# Substitutions in a minibinder against an autoinducer binding domain

The target is an autoinducer binding domain-containing protein from Enterobacterales.

Target sequence: MYFSNPDINALIKLLLDKEITICGEVKYAYAVMNKSFPKEMIIINNHDSWFNKYLQGEYQLFDPVIIKSLNRVEDFYWGKDILYHQDRGGDNIFNAGEGYSIDNGHTFVLHDNVNNLAVLSVFPGENNRDDFRAMI

Starting binder: RRRRRRSSETKEELRERFEELEQFLDDFREEMRERASASGSGGSSRIFRLAVLIRLIFVLYYEFKEEEDQ

Folding the sequences together gives this model.
Amino acid sequence: MYFSNPDINALIKLLLDKEITICGEVKYAYAVMNKSFPKEMIIINNHDSWFNKYLQGEYQLFDPVIIKSLNRVEDFYWGKDILYHQDRGGDNIFNAGEGYSIDNGHTFVLHDNVNNLAVLSVFPGENNRDDFRAMI
Amino acid sequence: RRRRRRSSETKEELRERFEELEQFLDDFREEMRERASASGSGGSSRIFRLAVLIRLIFVLYYEFKEEEDQ
């Protein structure tokens, strides 16, 4: 998988940290996967406590933001209600994300011609909700 | 690997491309700021800039993936 190069990923993280945190205390995740192998998703982020839990639970298999991204090319804003979705017998990404300040976000989507999905999600911090929407 | 490449050479090329990308994004941000000031309206240029950013990051992956495979 060509998304796992640590040297490239480290420089991408430096770029994302610079460009996104210019807008304030914003959390982000750049996630990339081949659509046939979602368990091998790579996430470059500044919210390790959540995204480590996310990957351990394989939440990308049920994440409504990912599901919506698979079916569109336009960026979109989403709120807490998109996360409240029960797909698999009581497992619920909203419950798992409680306490991690992932109430809403804005997601940019990219598909390529070899079955990869890339998304860049930006999340306000708890104190930036109103400012975040104005910044976007 | 079919072609030998020293790790220091690849990291230097990656750093150079990263610096070019940073400079492009800085220039782009300044152009958007100048347009907003001249028109007197704050456009939604942040969304457009971030949409451009995700594309440029993905191009970076492909550019360096090709070099590793050669």
């Amino acid at each position: 998988m060509y998304f796992s190069n640590p040297d490239i990923n480290a420089l991408i993280k430096l770029l994302l940290d610079k460009e996104i945190t210019i807008c304030g205390e914003v959390k982000y995740a750049y996630a990339v996967m081949n659509k046939s192998f979602p368990k091998e998703m790579i996430i470059i982020n500044n919210h390790d406590s959540w995204f480590n839990k996310y990957l351990q639970g394989e939440y990308q298999l049920f994440d409504p933001v990912i599901i919506k991204s698979l079916n569109r090319v336009e960026d979109f804003y989403w709120g807490k209600d998109i996360l409240y979705h029960q797909d698999r017998g009581g497992d619920n990404i909203f419950n798992a994300g409680e306490g991690y300040s992932i109430d809403n976000g804005h997601t940019f989507v990219l598909h390529d011609n070899v079955n990869n999905l890339a998304v860049l999600s930006v999340f306000p911090g708890e104190n930036n909700r109103d400012d975040f929407r104005a910044m976007i | 690997r079919r072609r030998r490449r020293r790790s220091s050479e690849t990291k230097e090329e990656l750093r150079e491309r990263f610096e070019e990308l940073e400079q492009f994004l800085d220039d782009f941000r300044e152009e958007m700021r100048e347009r907003a000031s001249a028109s007197g309206s704050g456009g939604s240029s942040r969304i457009f800039r971030l949409a451009v950013l995700i594309r440029l990051i993905f191009v970076l992956y492909y550019e360096f993936k090709e070099e590793e495979d050669q």

All structures and binding changes here are computed predictions, unconfirmed by experiment.

## I47L + A51S + F64L

Q: On the binder's second helix, Ile47 touches target Phe108 and Ile136, Ala51 touches Phe108, and Phe64 touches Ile8. What do Leu47, Ser51 and Leu64 change?

A: Together they are predicted to be neutral, so the starting design remains the current lead. Each keeps its partners and Leu47 adds target His106, suggesting some tolerance of shape here.

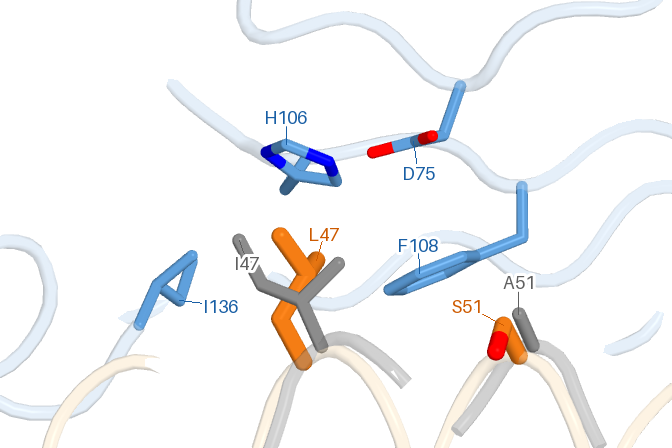
I47L + A51S near target His106, Phe108 and Ile136, with old side chains gray, new ones orange and target residues blue. These views use one predicted model apiece and draw its polar contacts as dashes; the description keeps to bonds found in a majority of the models.

## G43A + Y61Q

Q: On the same helix, Gly43 has no stable partner, while Tyr61 lies against target Phe3, Ile8 and Ile12 and hydrogen-bonds to the Phe3 backbone. How do alanine and glutamine compare?

A: The mutant is a better predicted binder and becomes the current lead. Ala43 grazes target Ala134 through Ile136. Gln61 keeps Phe3 and Ile12 but moves its hydrogen bond to target Tyr30. An amide may suit that hydroxyl, though either substitution could be responsible.

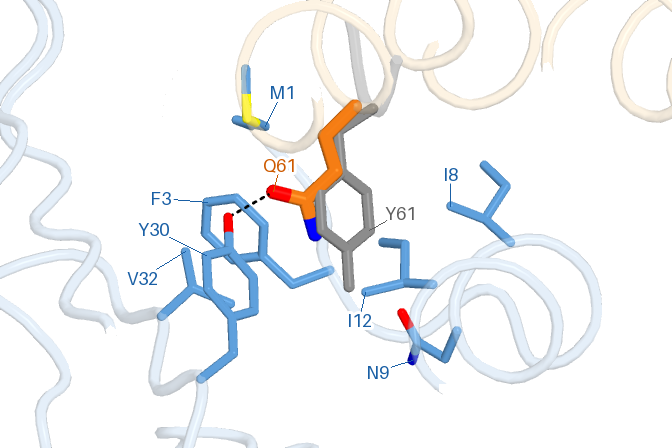
Y61Q beside target Phe3, Ile8, Ile12 and Tyr30.

## K11R + I54L

Q: Lys11, on the binder's first helix, brushes target Asp7. Ile54, midway along the second, nestles among target Tyr30, Phe108, Leu110, Val119 and Leu120. What follows from arginine and leucine?

A: Predicted binding is about the same, and neither is kept. Arg11 finds no steady partner, while Leu54 trades target Val119 for Val109, probably filling the hydrophobic pocket comparably.

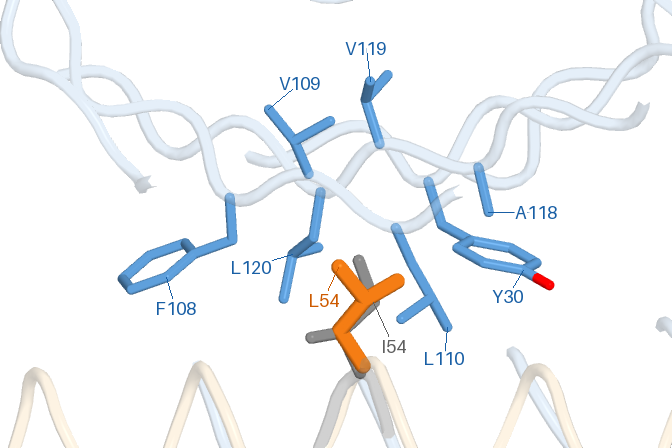
I54L among target Tyr30, Phe108, Val109 and Val119.

## L53I

Q: Binder Leu53 rests on target Leu16 and Glu19. Does moving the side chain's branch matter?

A: The substitution is predicted to be harmless but is not adopted. Ile53 loses Leu16, perhaps offset by binder Ile57 reaching target Leu15.

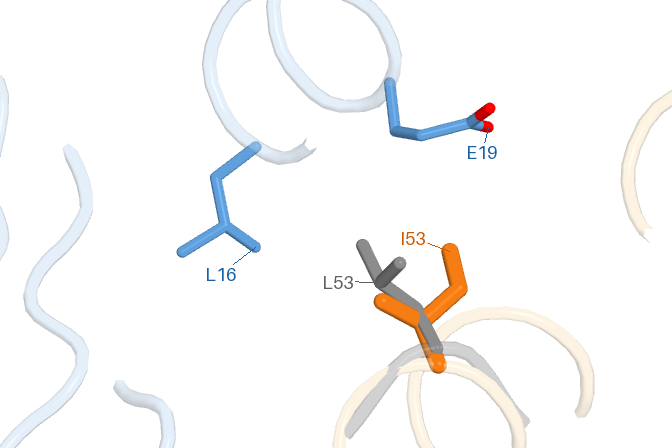
L53I beside target Leu16 and Glu19.

## I54F + Q61L

Q: Binder Ile54 fills the pocket by target Phe108, and Gln61 hydrogen-bonds to target Tyr30. What happens with phenylalanine and leucine?

A: This is a poorer predicted binder, so the current lead stands. Phe54 adds target Val109 and Ala118, while Leu61 touches target Tyr2, Ile8 and Ile12 and loses the bond to Tyr30. That loss, or crowding by the ring, may outweigh the added packing.

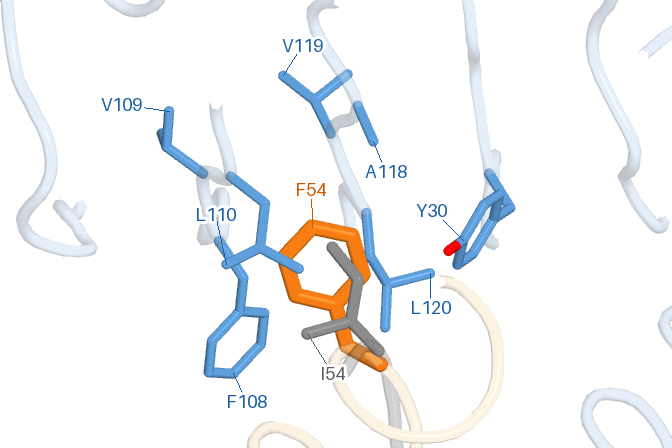
I54F among target Tyr30, Phe108, Val109 and Ala118.

## L21D + Y62F + F64L

Q: Leu21, on the binder's first helix, skims target Leu15. Late in the second, Tyr62 hydrogen-bonds to target Asp112 and Phe64 meets Ile8. What do Asp21, Phe62 and Leu64 do?

A: They are predicted to be strongly deleterious and are dropped. No reliable bound arrangement emerges to explain why. Since F64L was tolerated earlier, suspicion falls on the charge near Leu15 or the missing tyrosine hydroxyl.

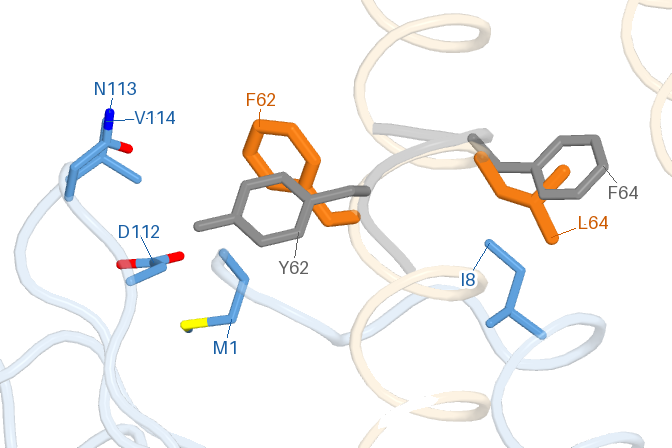
Y62F + F64L near target Ile8, Asp112 and Val114.

## F18Y

Q: From the binder's first helix, Phe18 covers target Leu11, Ile12 and Leu15. What does adding a hydroxyl do?

A: It is predicted to be neutral, and phenylalanine stays. Tyr18 covers target Leu11, Leu14 and Leu15, so either ring seems to serve this greasy patch.

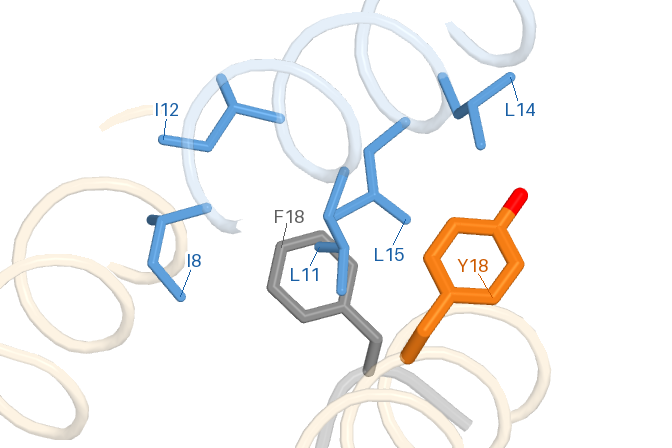
F18Y against target Leu11, Ile12, Leu14 and Leu15.

## R49Y

Q: Arg49, on the binder's second helix, forms a salt bridge with target Glu19. How does uncharged tyrosine fare?

A: The exchange is predicted to be harmless, leaving the current lead unchanged. Tyr49 leans on Glu19 and hydrogen-bonds to it, plausibly compensating for the lost ion pair.

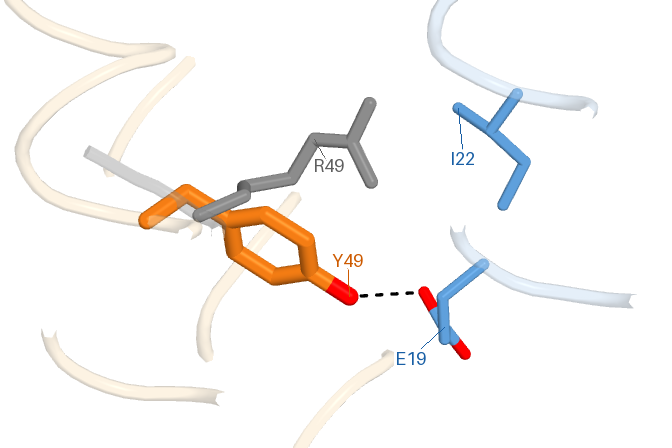
R49Y near target Glu19 and Ile22.

## F58M + Q61K + D69I

Q: Binder Phe58 lies on target Leu110, Asp112 and Ala118, Gln61 bonds to target Tyr30, and Asp69 in the binder's tail has no regular contact. What of methionine, lysine and isoleucine?

A: The mutant is a far poorer predicted binder and is discarded. Its placement on the target is uncertain. Burying lysine's charge or removing the ring could be costly, but the effects cannot be separated.

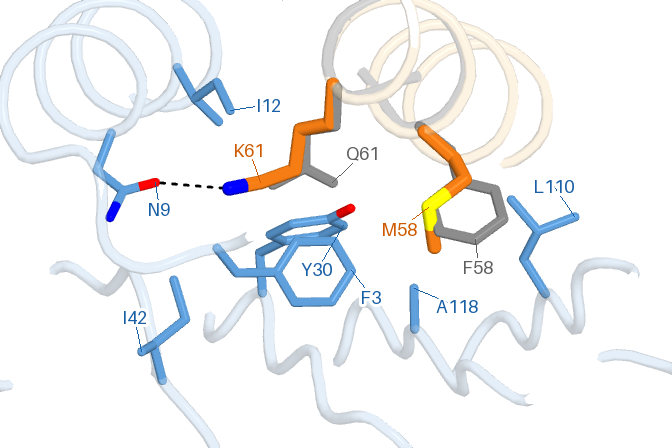
F58M + Q61K near target Phe3, Tyr30, Leu110 and Ala118.

## L50I

Q: Leu50, on the binder's second helix, contacts target Ile20 and Phe108. Does its isomer behave differently?

A: Isoleucine is predicted to be neutral and is not carried forward. It keeps Phe108 but loses Ile20, suggesting that the latter contact contributes little.

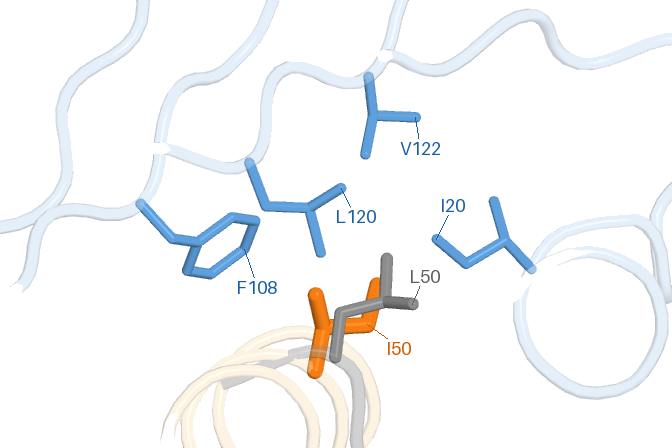
L50I near target Ile20 and Phe108.

## Q61H

Q: Binder Gln61 sits against target Phe3 and Ile12 while bonding to Tyr30. What does histidine do there?

A: It is predicted to be beneficial and joins the current lead. His61 keeps those contacts, reaches target Ile8, and adds hydrogen bonds to Asn9 and the Phe3 backbone. A compact polar ring probably suits a hydrophobic pocket containing polar groups. The gain comes even though binder Tyr62 loses its bond to target Asp112.

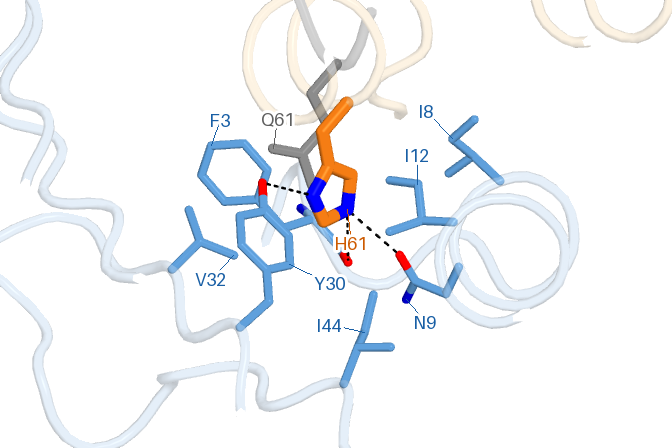
Q61H among target Phe3, Ile8, Asn9, Ile12 and Tyr30.

## A51S + H61L

Q: Binder Ala51 touches target Phe108, while His61 bonds to target Phe3, Asn9 and Tyr30. How do serine and leucine compare?

A: The pair is predicted to be harmful and is set aside. Ser51 still touches Phe108, and Leu61 meets Phe3 and Ile12 without histidine's hydrogen bonds. With A51S tolerated before and Leu61 in another poorer mutant, lost polarity at 61 is the likelier cause.

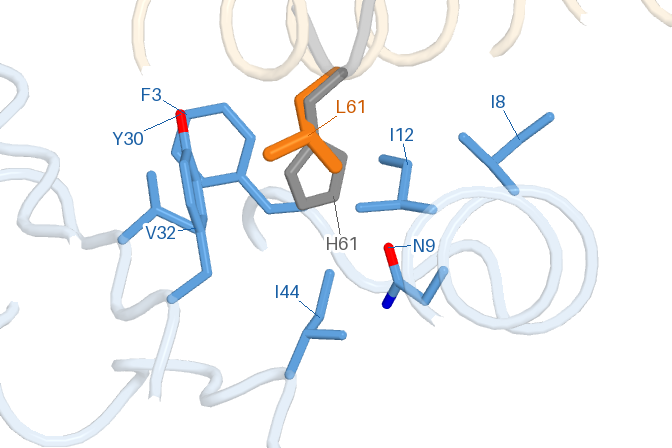
H61L among target Phe3, Asn9, Ile12 and Tyr30.

## L25A + R46N

Q: Leu25, on the binder's first helix, contacts target Leu15 and Glu19. Arg46, early in the second, contacts target Cys23 and Met135. What comes of shortening them to alanine and asparagine?

A: A better predicted binder results, and both are kept. Ala25 only grazes its partners. Asn46 touches target Cys23 and Ile136 and hydrogen-bonds to the Met135 backbone, while binder Ala43 settles onto target Ala134. This end of the helix may seat more snugly, though neither substitution is tested alone.

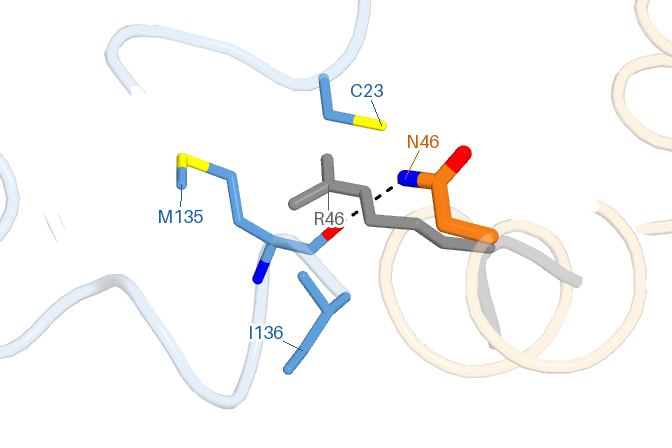
R46N beside target Cys23, Met135 and Ile136.

## I54V + I57E + L60Y

Q: Along the binder's second helix, Ile54 occupies its pocket, Ile57 meets target Ile12, Leu15, Leu16 and Tyr30, and Leu60 touches target Ile8. What about valine, glutamate and tyrosine?

A: The combination is predicted to be very harmful and is rejected. The complex cannot be modelled dependably. Glutamate would presumably pay heavily to shed water among these hydrophobic residues, although the other substitutions may contribute.

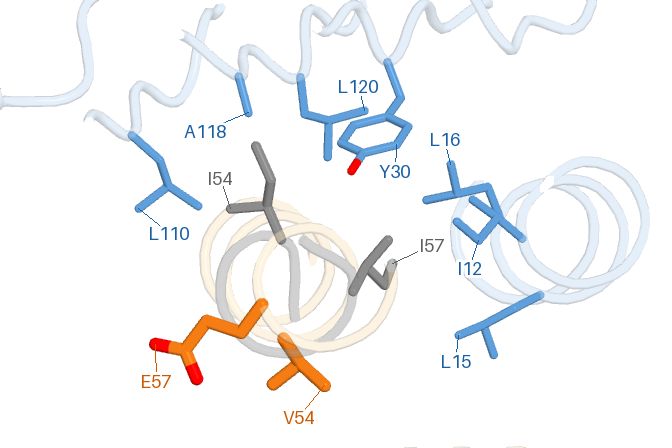
I54V + I57E overlaid on the current lead's pose, near target Ile12, Leu15, Leu16 and Tyr30.

## A43S + I57D

Q: Binder Ala43 lies against target Ala134, Met135 and Ile136, and Ile57 against the patch around target Leu16. How do serine and aspartate fare?

A: The mutant is a much poorer predicted binder, so the current lead holds. There is no trustworthy structure to inspect, but a second large loss with an acid at 57 points to buried charge.

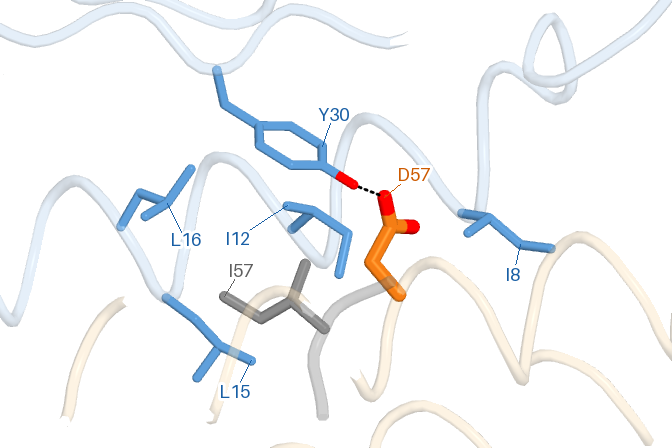
I57D near target Ile12, Leu15, Leu16 and Tyr30.

## G42V + E66D + E68F

Q: Binder Gly42, early in the second helix, and Glu68, in the tail, lack steady partners. Glu66 touches target Asn5 and shares a backbone hydrogen bond with target Tyr2. What do Val42, Asp66 and Phe68 change?

A: They are predicted to be helpful, and all are retained. Val42 still lacks a partner, Asp66 forms a backbone hydrogen bond to target Asn5, and Phe68 lies on Asn5 and Asp7. Binder Lys65 gains a backbone bond to target Ser4, while His61 loses its bond to Phe3. A better-anchored tail is a plausible reason, with individual contributions unresolved.

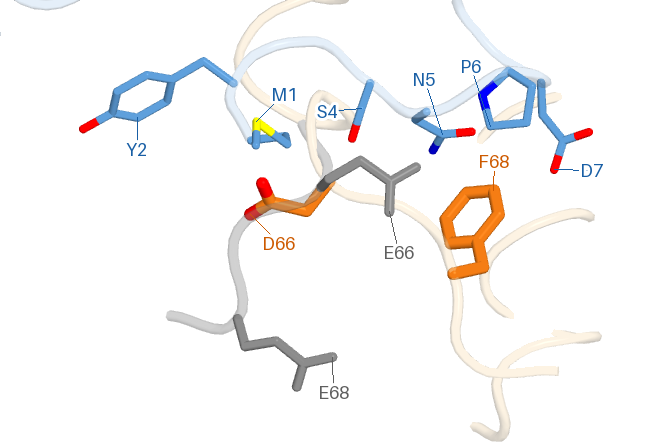
E66D + E68F beside target Tyr2, Ser4, Asn5 and Asp7.

## The final design and the target's preferences

The best design overall, a far better predicted binder than the start, carries L25A + G42V + G43A + R46N + Y61H + E66D + E68F.

Final binder: RRRRRRSSETKEELRERFEELEQFADDFREEMRERASASGSVASSNIFRLAVLIRLIFVLHYEFKDEFDQ

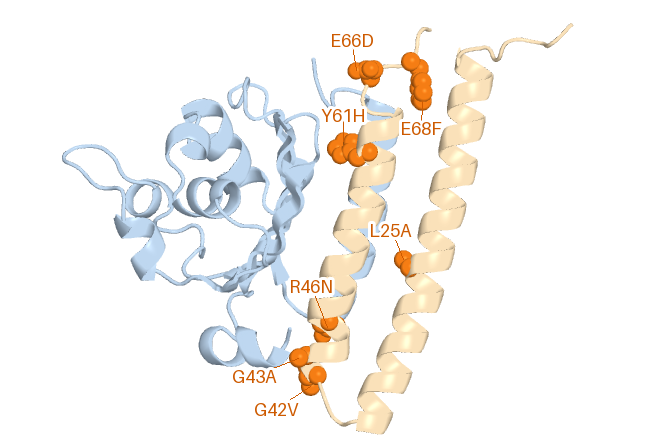
The final complex, with the target pale blue, the binder pale orange and side chains that differ from the start as orange spheres.

The predictions favor a hydrophobic face on the binder's second helix, where Ile47, Leu50, Ile54, Ile57 and Phe58 cover the surface around target Ile12, Tyr30, Phe108 and Leu110. The leucine and isoleucine exchanges tried make little difference. The first helix supplies an aromatic ring at 18, while binder Lys11, Asp26, Arg29 and Arg49 form salt bridges with target Asp7, Lys18 and Glu19, although tyrosine also serves at 49.

The clearest preference is at binder position 61, where histidine both packs and hydrogen-bonds to target Asn9 and Tyr30. Alanine at 25 and 43, asparagine at 46 and a tail carrying Phe68 along the target's N-terminal region are favored too, but only as parts of combined substitutions.

The predictions argue against acids at 57 and leucine at 61 and, less certainly, against lysine at 61, aspartate at 21 or losing the ring at 58.